Interviewer: What is the target?

Designer: It is a class I adenylate-forming enzyme family protein from Bacillaceae, possibly just one domain of it. The binder is an antibody Fv, with heavy (HC) and light (LC) chains, each numbered sequentially.

Interviewer: The target sequence is: MDRKKDMINRGGEKVYSVEVENVIYTHPKVLEVAVVGIPDEIFGEMVKAFIVTKENIVLEKDEIIEFTSKQLASYKVPKEIEFVSELPRNPGGKALKNRLKNA

The starting design is: VH: QVQLQQSGTELVMPGASVKMSCKASGYTFTKYLIHWVKQRPGQGLEWIGSIYPRSGGTSHNEKFKGKATLTVDESSSTAYMQLSSLTSEDSAVYFCSRSLGQYTGFDYWGQGTSVTVSS VL: DIVLTQSPAILSVSPGERVSFSCRASQNIFLSLHWYQQRTNESPRLIIKYALFSLSGIPSRFSGSGSGTDFTLSINSVESEDIADYYCQQSLDSPFTFGGGTKLELK

Folding the sequences together gives this model.
């Protein structure tokens, strides 16, 4: 999929997952990230981030929320964060967001 | 200490093929993509393609399909690029580099392999 | 293909001066832009990732700014060790493309 078309519709506010991913990638403890939309009762979709941390590093989700809130508008800050050991990938090495959404 | 050690200088005839290597150390080889980048003398950088060592899957810049063949040997943590049907346009320095995923910067680079194609 | 246009081709400055390198993308690439330094006879070195963020070990005089289509690398006080070619590179879509480079030289 074209990464520019990977958009989360949060109550009529458009969130491009790549914009959120780009910011989270700059966090010194983050190794890799994938951002997806999840269902939300009020807004239709909300932002969720799946994060792989660097080896032997402790990272709390509140640290990511604080980090992103300083650089992104409030509606783009992840509502949910899940730390994972790896991202699922296709044979070419591209992260499979549909697998993450359906887990 | 992450290191990508590339094979030495190649002096080759037009029409020949050359296979160069990029040996990785200091990290888990199968977690990172290996990219190949061309730089002709006095010119900029051109992405050739990448390989995911875990699967052997490749992606190429369309310009280099048929020219460059990318492989890995997981057991030796080594990536290879073969250039076929060499012409003077293939004379360049070729770098390998790594990235964690397709969409991150290339954080470590090999020292380059110089290829000179002469008559 | 996403085209990155770097300008100017050459920057000639005196030590201690502030310099800026321009990179313009042919389409919105958000922050998916990285800067590399390449000294003569060396491999490229990643210095700024995601347009804005210096890697560990990069002198504080280097900074990146911009988003979308217009990006800037700045050195706030040039030192002789900064003499190099500088390249921008986008990671939004394959093929991953580089700008044509800007050569920094001392007067």
């Amino acid at each position: 999929m074209d990464r520019k078309k990977d958009m989360i519709n949060r109550g009529g506010e458009k969130v491009y997952s790549v914009e959120v991913e780009n910011v989270i990638y700059t966090h010194p403890k983050v190794l890799e990230v994938a951002v997806v939309g999840i269902p939300d009762e009020i807004f239709g979709e909300m932002v969720k981030a799946f994060i792989v941390t660097k080896e032997n590093i402790v990272l709390e989700k509140d640290e990511i929320i604080e980090f992103t809130s300083k650089q992104l508008a409030s509606y783009k800050v992840p509502k949910e964060i899940e730390f994972v050991s790896e991202l699922p990938r296709n044979p070419g090495g591209k992260a499979l967001k549909n697998r993450l959404k359906n887990a | 200490q992450v290191q990508l050690q590339q094979s030495g200088t190649e002096l080759v005839m037009p029409g020949a093929s050359v296979k160069m290597s990029c040996k990785a150390s200091g990290y888990t080889f199968t977690k990172y993509l290996i990219h190949w980048v061309k730089q002709r003398p006095g010119q900029g950088l051109e992405w050739i393609g990448s390989i995911y060592p875990r699967s052997g899957g490749t992606s190429h810049n369309e310009k280099f399909k048929g020219k460059a063949t990318l492989t890995v040997d997981e057991s030796s943590s080594t990536a290879y690029m073969q250039l076929s049907s060499l012409t003077s346009e293939d004379s360049a320095v070729y770098f390998c580099s790594r990235s964690l995923g397709q969409y991150t910067g290339f954080d470590y680079w090999g020292q380059g392999t110089s290829v000179t194609v002469s008559s | 293909d996403i085209v990155l246009t770097q300008s100017p081709a050459i920057l000639s400055v005196s030590p201690g001066e502030r310099v800026s390198f321009s990179c313009r993308a042919s389409q919105n690439i958000f922050l998916s832009l990285h800067w590399y330094q390449q000294r003569t006879n060396e491999s490229p070195r990643l210095i700024i990732k995601y347009a804005l963020f210096s890697l560990s070990g990069i002198p504080s005089r280097f900074s990146g700014s911009g988003s979308g289509t217009d990006f800037t690398l700045s050195i706030n006080s040039v030192e002789s060790e900064d003499i190099a070619d500088y390249y921008c590179q986008q990671s939004l879509d394959s093929p991953f493309t580089f700008g044509g480079g800007t050569k920094l030289e001392l007067k």

Where is the site?

Designer: The LC mainly faces the target's helical residues, including Arg3, Lys4, Val18, Asn22 and Thr26. The HC meets the target's Tyr25, strand residues Leu31 and Glu32, and the loop from Arg89 to Lys94. All structures and outcomes here are model predictions, untested by experiment.

Interviewer: What do HC S55D, Q102Y and T104N do together?

Designer: They are expected to help, and this design becomes the current lead. In CDR-H2, Asp55 still rests against the target's Pro91, but its hydrogen bond goes to the Gly92 backbone instead of Pro91's. In CDR-H3, Tyr102 gives up glutamine's bond to Gly92 while staying against Lys94, whose long side chain suits an aromatic ring. Asn104 adds a hydrogen bond to threonine's packing on the target's Tyr25. No single mutation can take the credit.

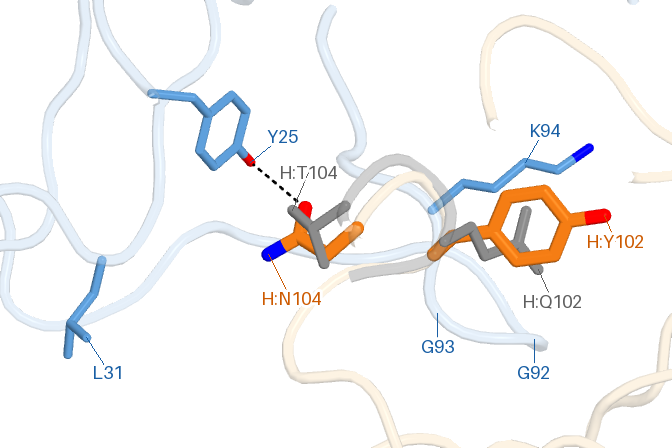
HC Q102Y and T104N near the target's Tyr25, Gly92 and Lys94, with old side chains gray, new ones orange and target residues blue. Dashes in these pictures mark polar contacts in a single prediction; the discussion ignores those that don't recur across predictions.

Interviewer: And HC K31N with LC Y50F?

Designer: That pair is expected to hurt. HC Lys31 in CDR-H1 only grazes the target's Arg89, and asparagine makes no lasting contact. LC Phe50 in CDR-L2 keeps tyrosine's packing on the target's Asn22 and Tyr25. Elsewhere, HC Leu100 loses its contacts with Glu32 and Arg89, and HC Asn104 its bond to Tyr25. Either mutation could be responsible.

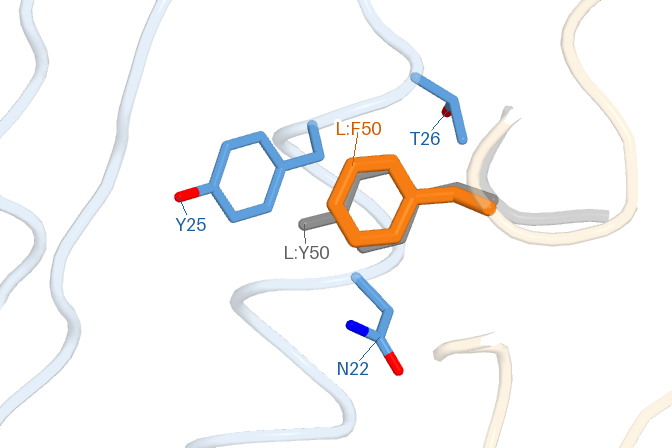
LC Y50F beside the target's Asn22, Tyr25 and Thr26.

Interviewer: How about HC G101D with LC F30W and F53H?

Designer: I expect these to hurt badly. Replacing a glycine that skims the target, HC Asp101 bonds to Tyr25 but brings a negative charge near Glu32, which may repel it. In CDR-L1, Trp30 keeps phenylalanine's contacts with the target's Tyr16, Val18 and Glu19 but loses Lys4. In CDR-L2, His53 gains a bond to Thr26 and lets go of Pro28. New hydrogen bonds alone don't ensure a better design.

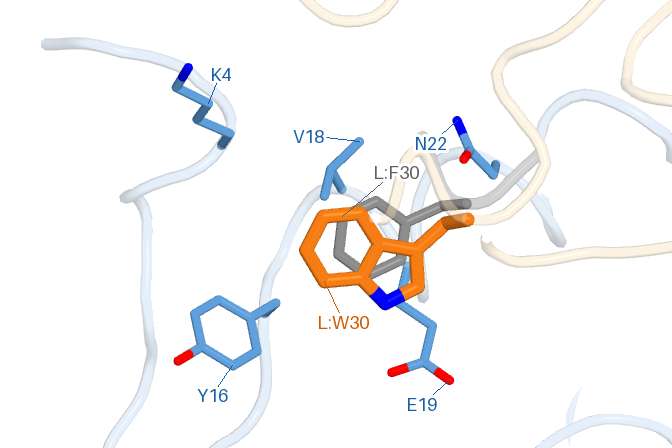
LC F30W among the target's Lys4, Tyr16, Val18 and Glu19.

Interviewer: What about LC F30N and S91G?

Designer: They are expected to hurt severely, and no reliable binding arrangement emerges. In the current lead, LC Phe30 lies across the target's Lys4, Tyr16, Val18 and Glu19, and Ser91 in CDR-L3 bonds through its backbone to Arg3. A small polar asparagine probably cannot cover that patch, and glycine may loosen the loop, but the effects aren't separable.

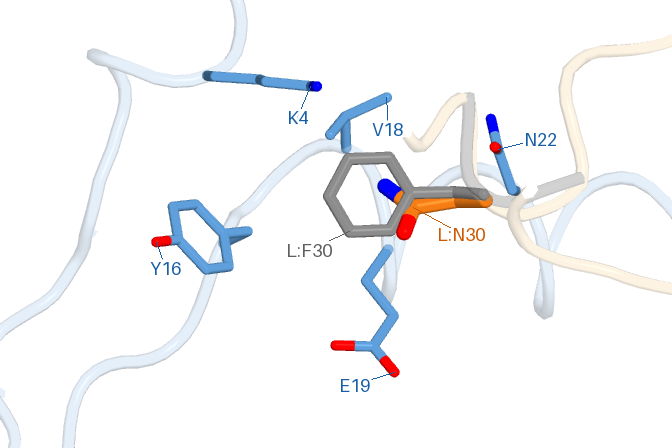
LC F30N overlaid on the current lead's pose, near the target's Lys4, Tyr16, Val18 and Glu19.

Interviewer: And HC T58L by itself?

Designer: It is expected to hurt a great deal, leaving the placement on the target uncertain. Thr58 in CDR-H2 only brushes the target's Gly92, so the contacts don't explain this. Perhaps threonine supports the loop's shape.

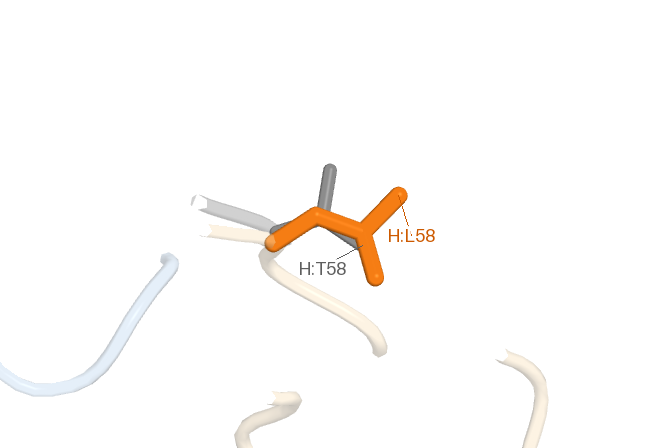
HC T58L, with no target residue close enough to draw.

Interviewer: What if HC T58L comes with LC L92Q?

Designer: That too is expected to hurt greatly, again without a dependable pose. In the current lead, Leu92 in CDR-L3 touches the target's Val18 and bonds through its backbone to Arg3. Since T58L does such damage alone, this says little about glutamine.

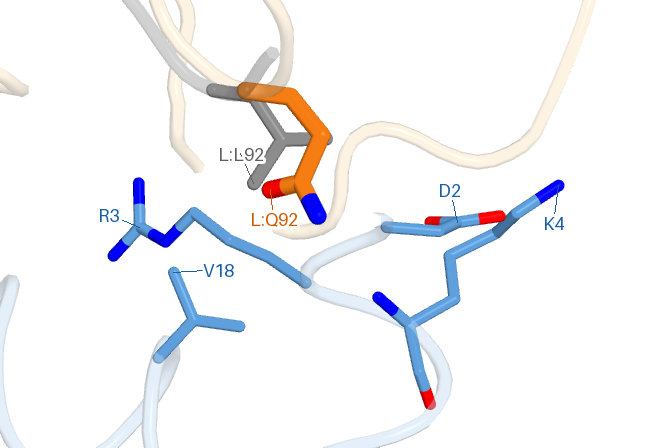
LC L92Q near the target's Arg3, Lys4 and Val18.

Interviewer: What does LC F53L do?

Designer: This mutation is expected to help, and it joins the current lead. Leucine sits against the target's Thr26 and Pro28 just as phenylalanine does, while HC Tyr103 gains contact with Lys94. A smaller nonpolar side chain may fit this spot more comfortably, though its own contacts don't show why.

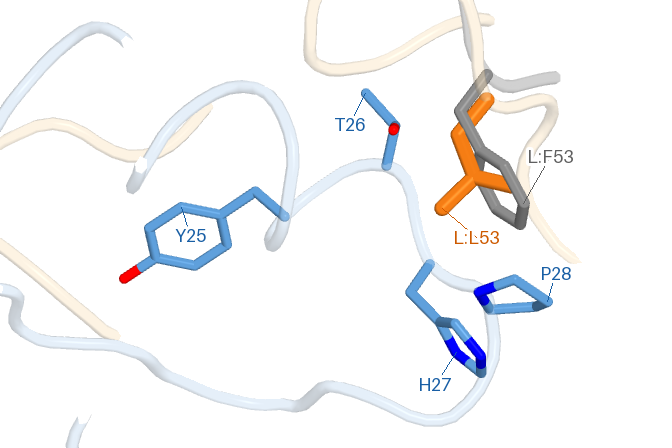
LC F53L beside the target's Thr26 and Pro28.

Interviewer: And LC L92Q alone?

Designer: It is expected to hurt. The backbone bond to the target's Arg3 survives, but the packing on Val18 goes, as does LC Gln27's bond to Lys4. A polar amide is probably a poorer partner for valine than leucine is.

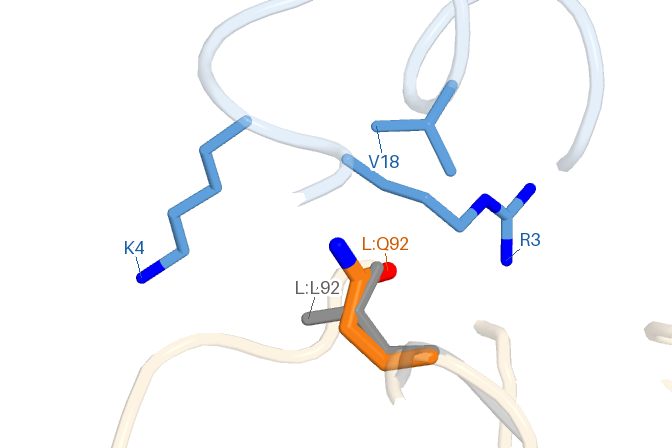
LC L92Q facing the target's Arg3, Lys4 and Val18.

Interviewer: What about LC L92Y?

Designer: Tyrosine is also expected to hurt. It touches the target's Val18 and Lys4, and LC Asp93 gains a salt bridge to that lysine. However, the backbone bond to Arg3 disappears, and LC Gln27, Asn28 and Phe30 all lose their hold on Lys4. Leucine seems to cover Val18 without disturbing CDR-L1, which neither replacement manages.

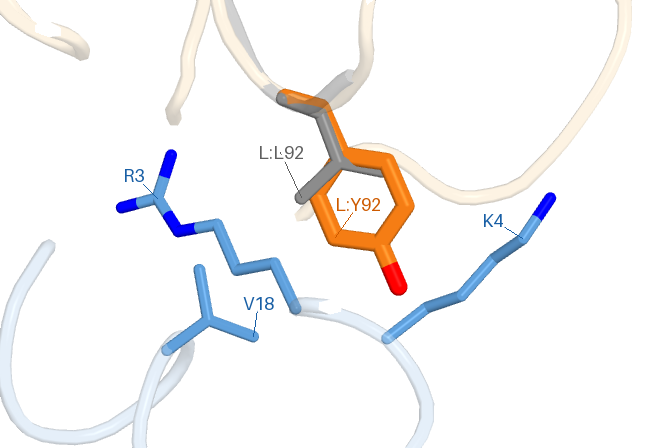
LC L92Y facing the target's Arg3, Lys4 and Val18.

Interviewer: How does HC L33S with LC S54L fare?

Designer: The pair is expected to help, so both enter the current lead. HC position 33 in CDR-H1 lightly touches the target's Gly92 and Gly93 before and after, and LC position 54 in CDR-L2 makes no consistent contact either way. The contacts leave the gain unexplained.

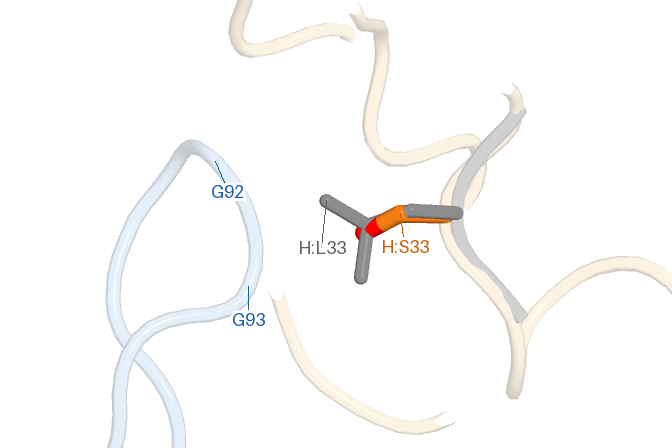
HC L33S near the target's Gly92 and Gly93.

Interviewer: And HC R54G?

Designer: It is expected to make little difference, so the current lead stands. This CDR-H2 arginine forms a salt bridge with the target's Glu86 in the starting design, but has no stable contact in the current lead. Glycine has none either, so there seems little to lose.

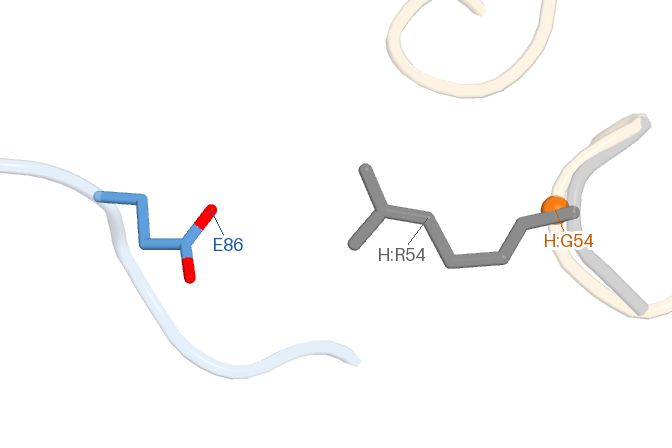
HC R54G with the target's Glu86.

Interviewer: What about HC Y103H with LC Y50L and S91D?

Designer: Together they are expected to hurt substantially, and the antibody shifts on the target. HC His103 in CDR-H3 leaves tyrosine's partners, Arg3 and Lys94, for Tyr25. LC Leu50 keeps Tyr25 but loses Asn22, and LC Asp91 lacks serine's backbone bond to Arg3. HC Tyr52 also slips from the target's Arg89, Gly92 and Gly93 onto Pro91.

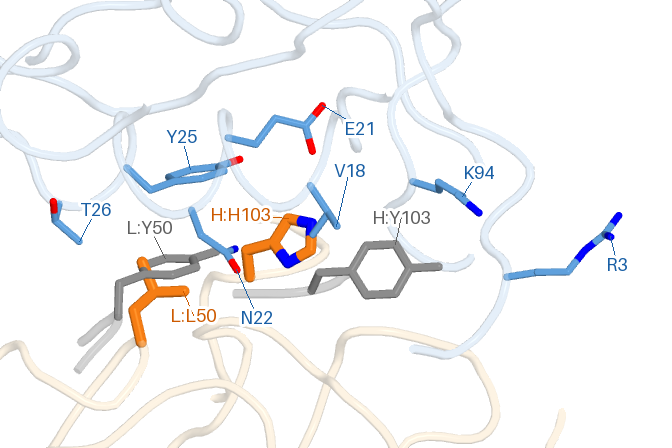
HC Y103H and LC Y50L around the target's Arg3, Asn22, Tyr25 and Lys94.

Interviewer: And LC Y50L alone?

Designer: Even alone, it is expected to hurt badly. Leucine again misses the target's Asn22 and the pose moves, with HC Tyr103 leaving Arg3 and Lys94 for Val18 and Glu21. Tyrosine and phenylalanine both span Asn22 and Tyr25, so a ring here probably helps hold the antibody's orientation.

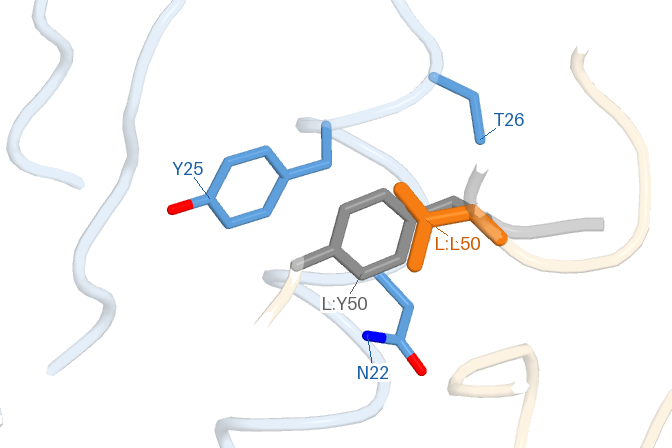
LC Y50L beside the target's Asn22, Tyr25 and Thr26.

Interviewer: What do HC Y52P, LC F30Y and LC L92W do?

Designer: They are expected to hurt heavily, with no convincing bound pose. In the current lead, HC Tyr52 in CDR-H2 covers the target's Arg89, Gly92 and Gly93, while LC Phe30 and Leu92 share Val18. Proline removes a ring suited to lying on glycine backbone, and the larger LC residues may crowd each other. Blame can't be apportioned.

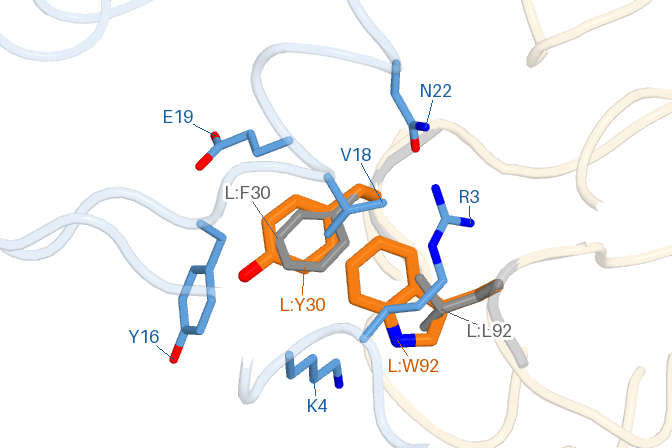
LC F30Y and L92W overlaid on the current lead's pose, near the target's Arg3, Lys4, Tyr16 and Val18.

Interviewer: And HC I34M with G105A?

Designer: The expected effect is about neutral, and neither is kept. These CDR-H1 and CDR-H3 positions make no steady target contact before or after, although HC Asn104 loses its bond to the target's Tyr25.

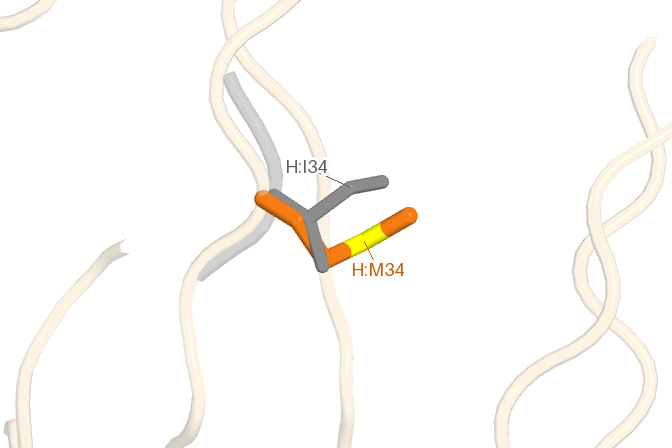
HC I34M, with no target residue close enough to draw.

Interviewer: Which design is best overall?

Designer: The one carrying HC L33S, S55D, Q102Y and T104N with LC F53L and S54L. It is predicted to be far better than the start, with a confidently modelled interface.

Its sequence is: VH: QVQLQQSGTELVMPGASVKMSCKASGYTFTKYSIHWVKQRPGQGLEWIGSIYPRDGGTSHNEKFKGKATLTVDESSSTAYMQLSSLTSEDSAVYFCSRSLGYYNGFDYWGQGTSVTVSS VL: DIVLTQSPAILSVSPGERVSFSCRASQNIFLSLHWYQQRTNESPRLIIKYALLLLSGIPSRFSGSGSGTDFTLSINSVESEDIADYYCQQSLDSPFTFGGGTKLELK

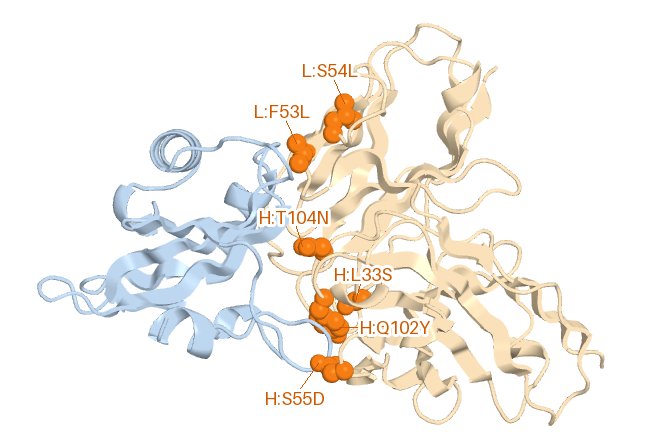
The whole final complex, with the target pale blue, the binder pale orange and side chains that differ from the start as orange spheres.

Interviewer: So what does this target want from a binder?

Designer: On the LC, the predictions favor Phe30 over the target's patch around Val18, tyrosine at 50 across Asn22 and Tyr25, and leucines at 53 and 92 against Pro28 and Val18 respectively. Hydrogen bonds complete that side: LC Gln27 and Asn28 to Lys4, Leu31 and Ser32 to Asn22, and the backbone of positions 91 to 93 to Arg3.

On the HC, they favor Tyr52, Tyr102 and Tyr103 along the target's Arg89 to Lys94 loop, with Asp55 at Pro91, Leu100 on the strand and Asn104 at Tyr25, though these aren't tested individually. They disfavor leucine at LC 50 or HC 58, glutamine or tyrosine at LC 92 and, less certainly, replacing LC Phe30 or placing an acid near the target's Glu32.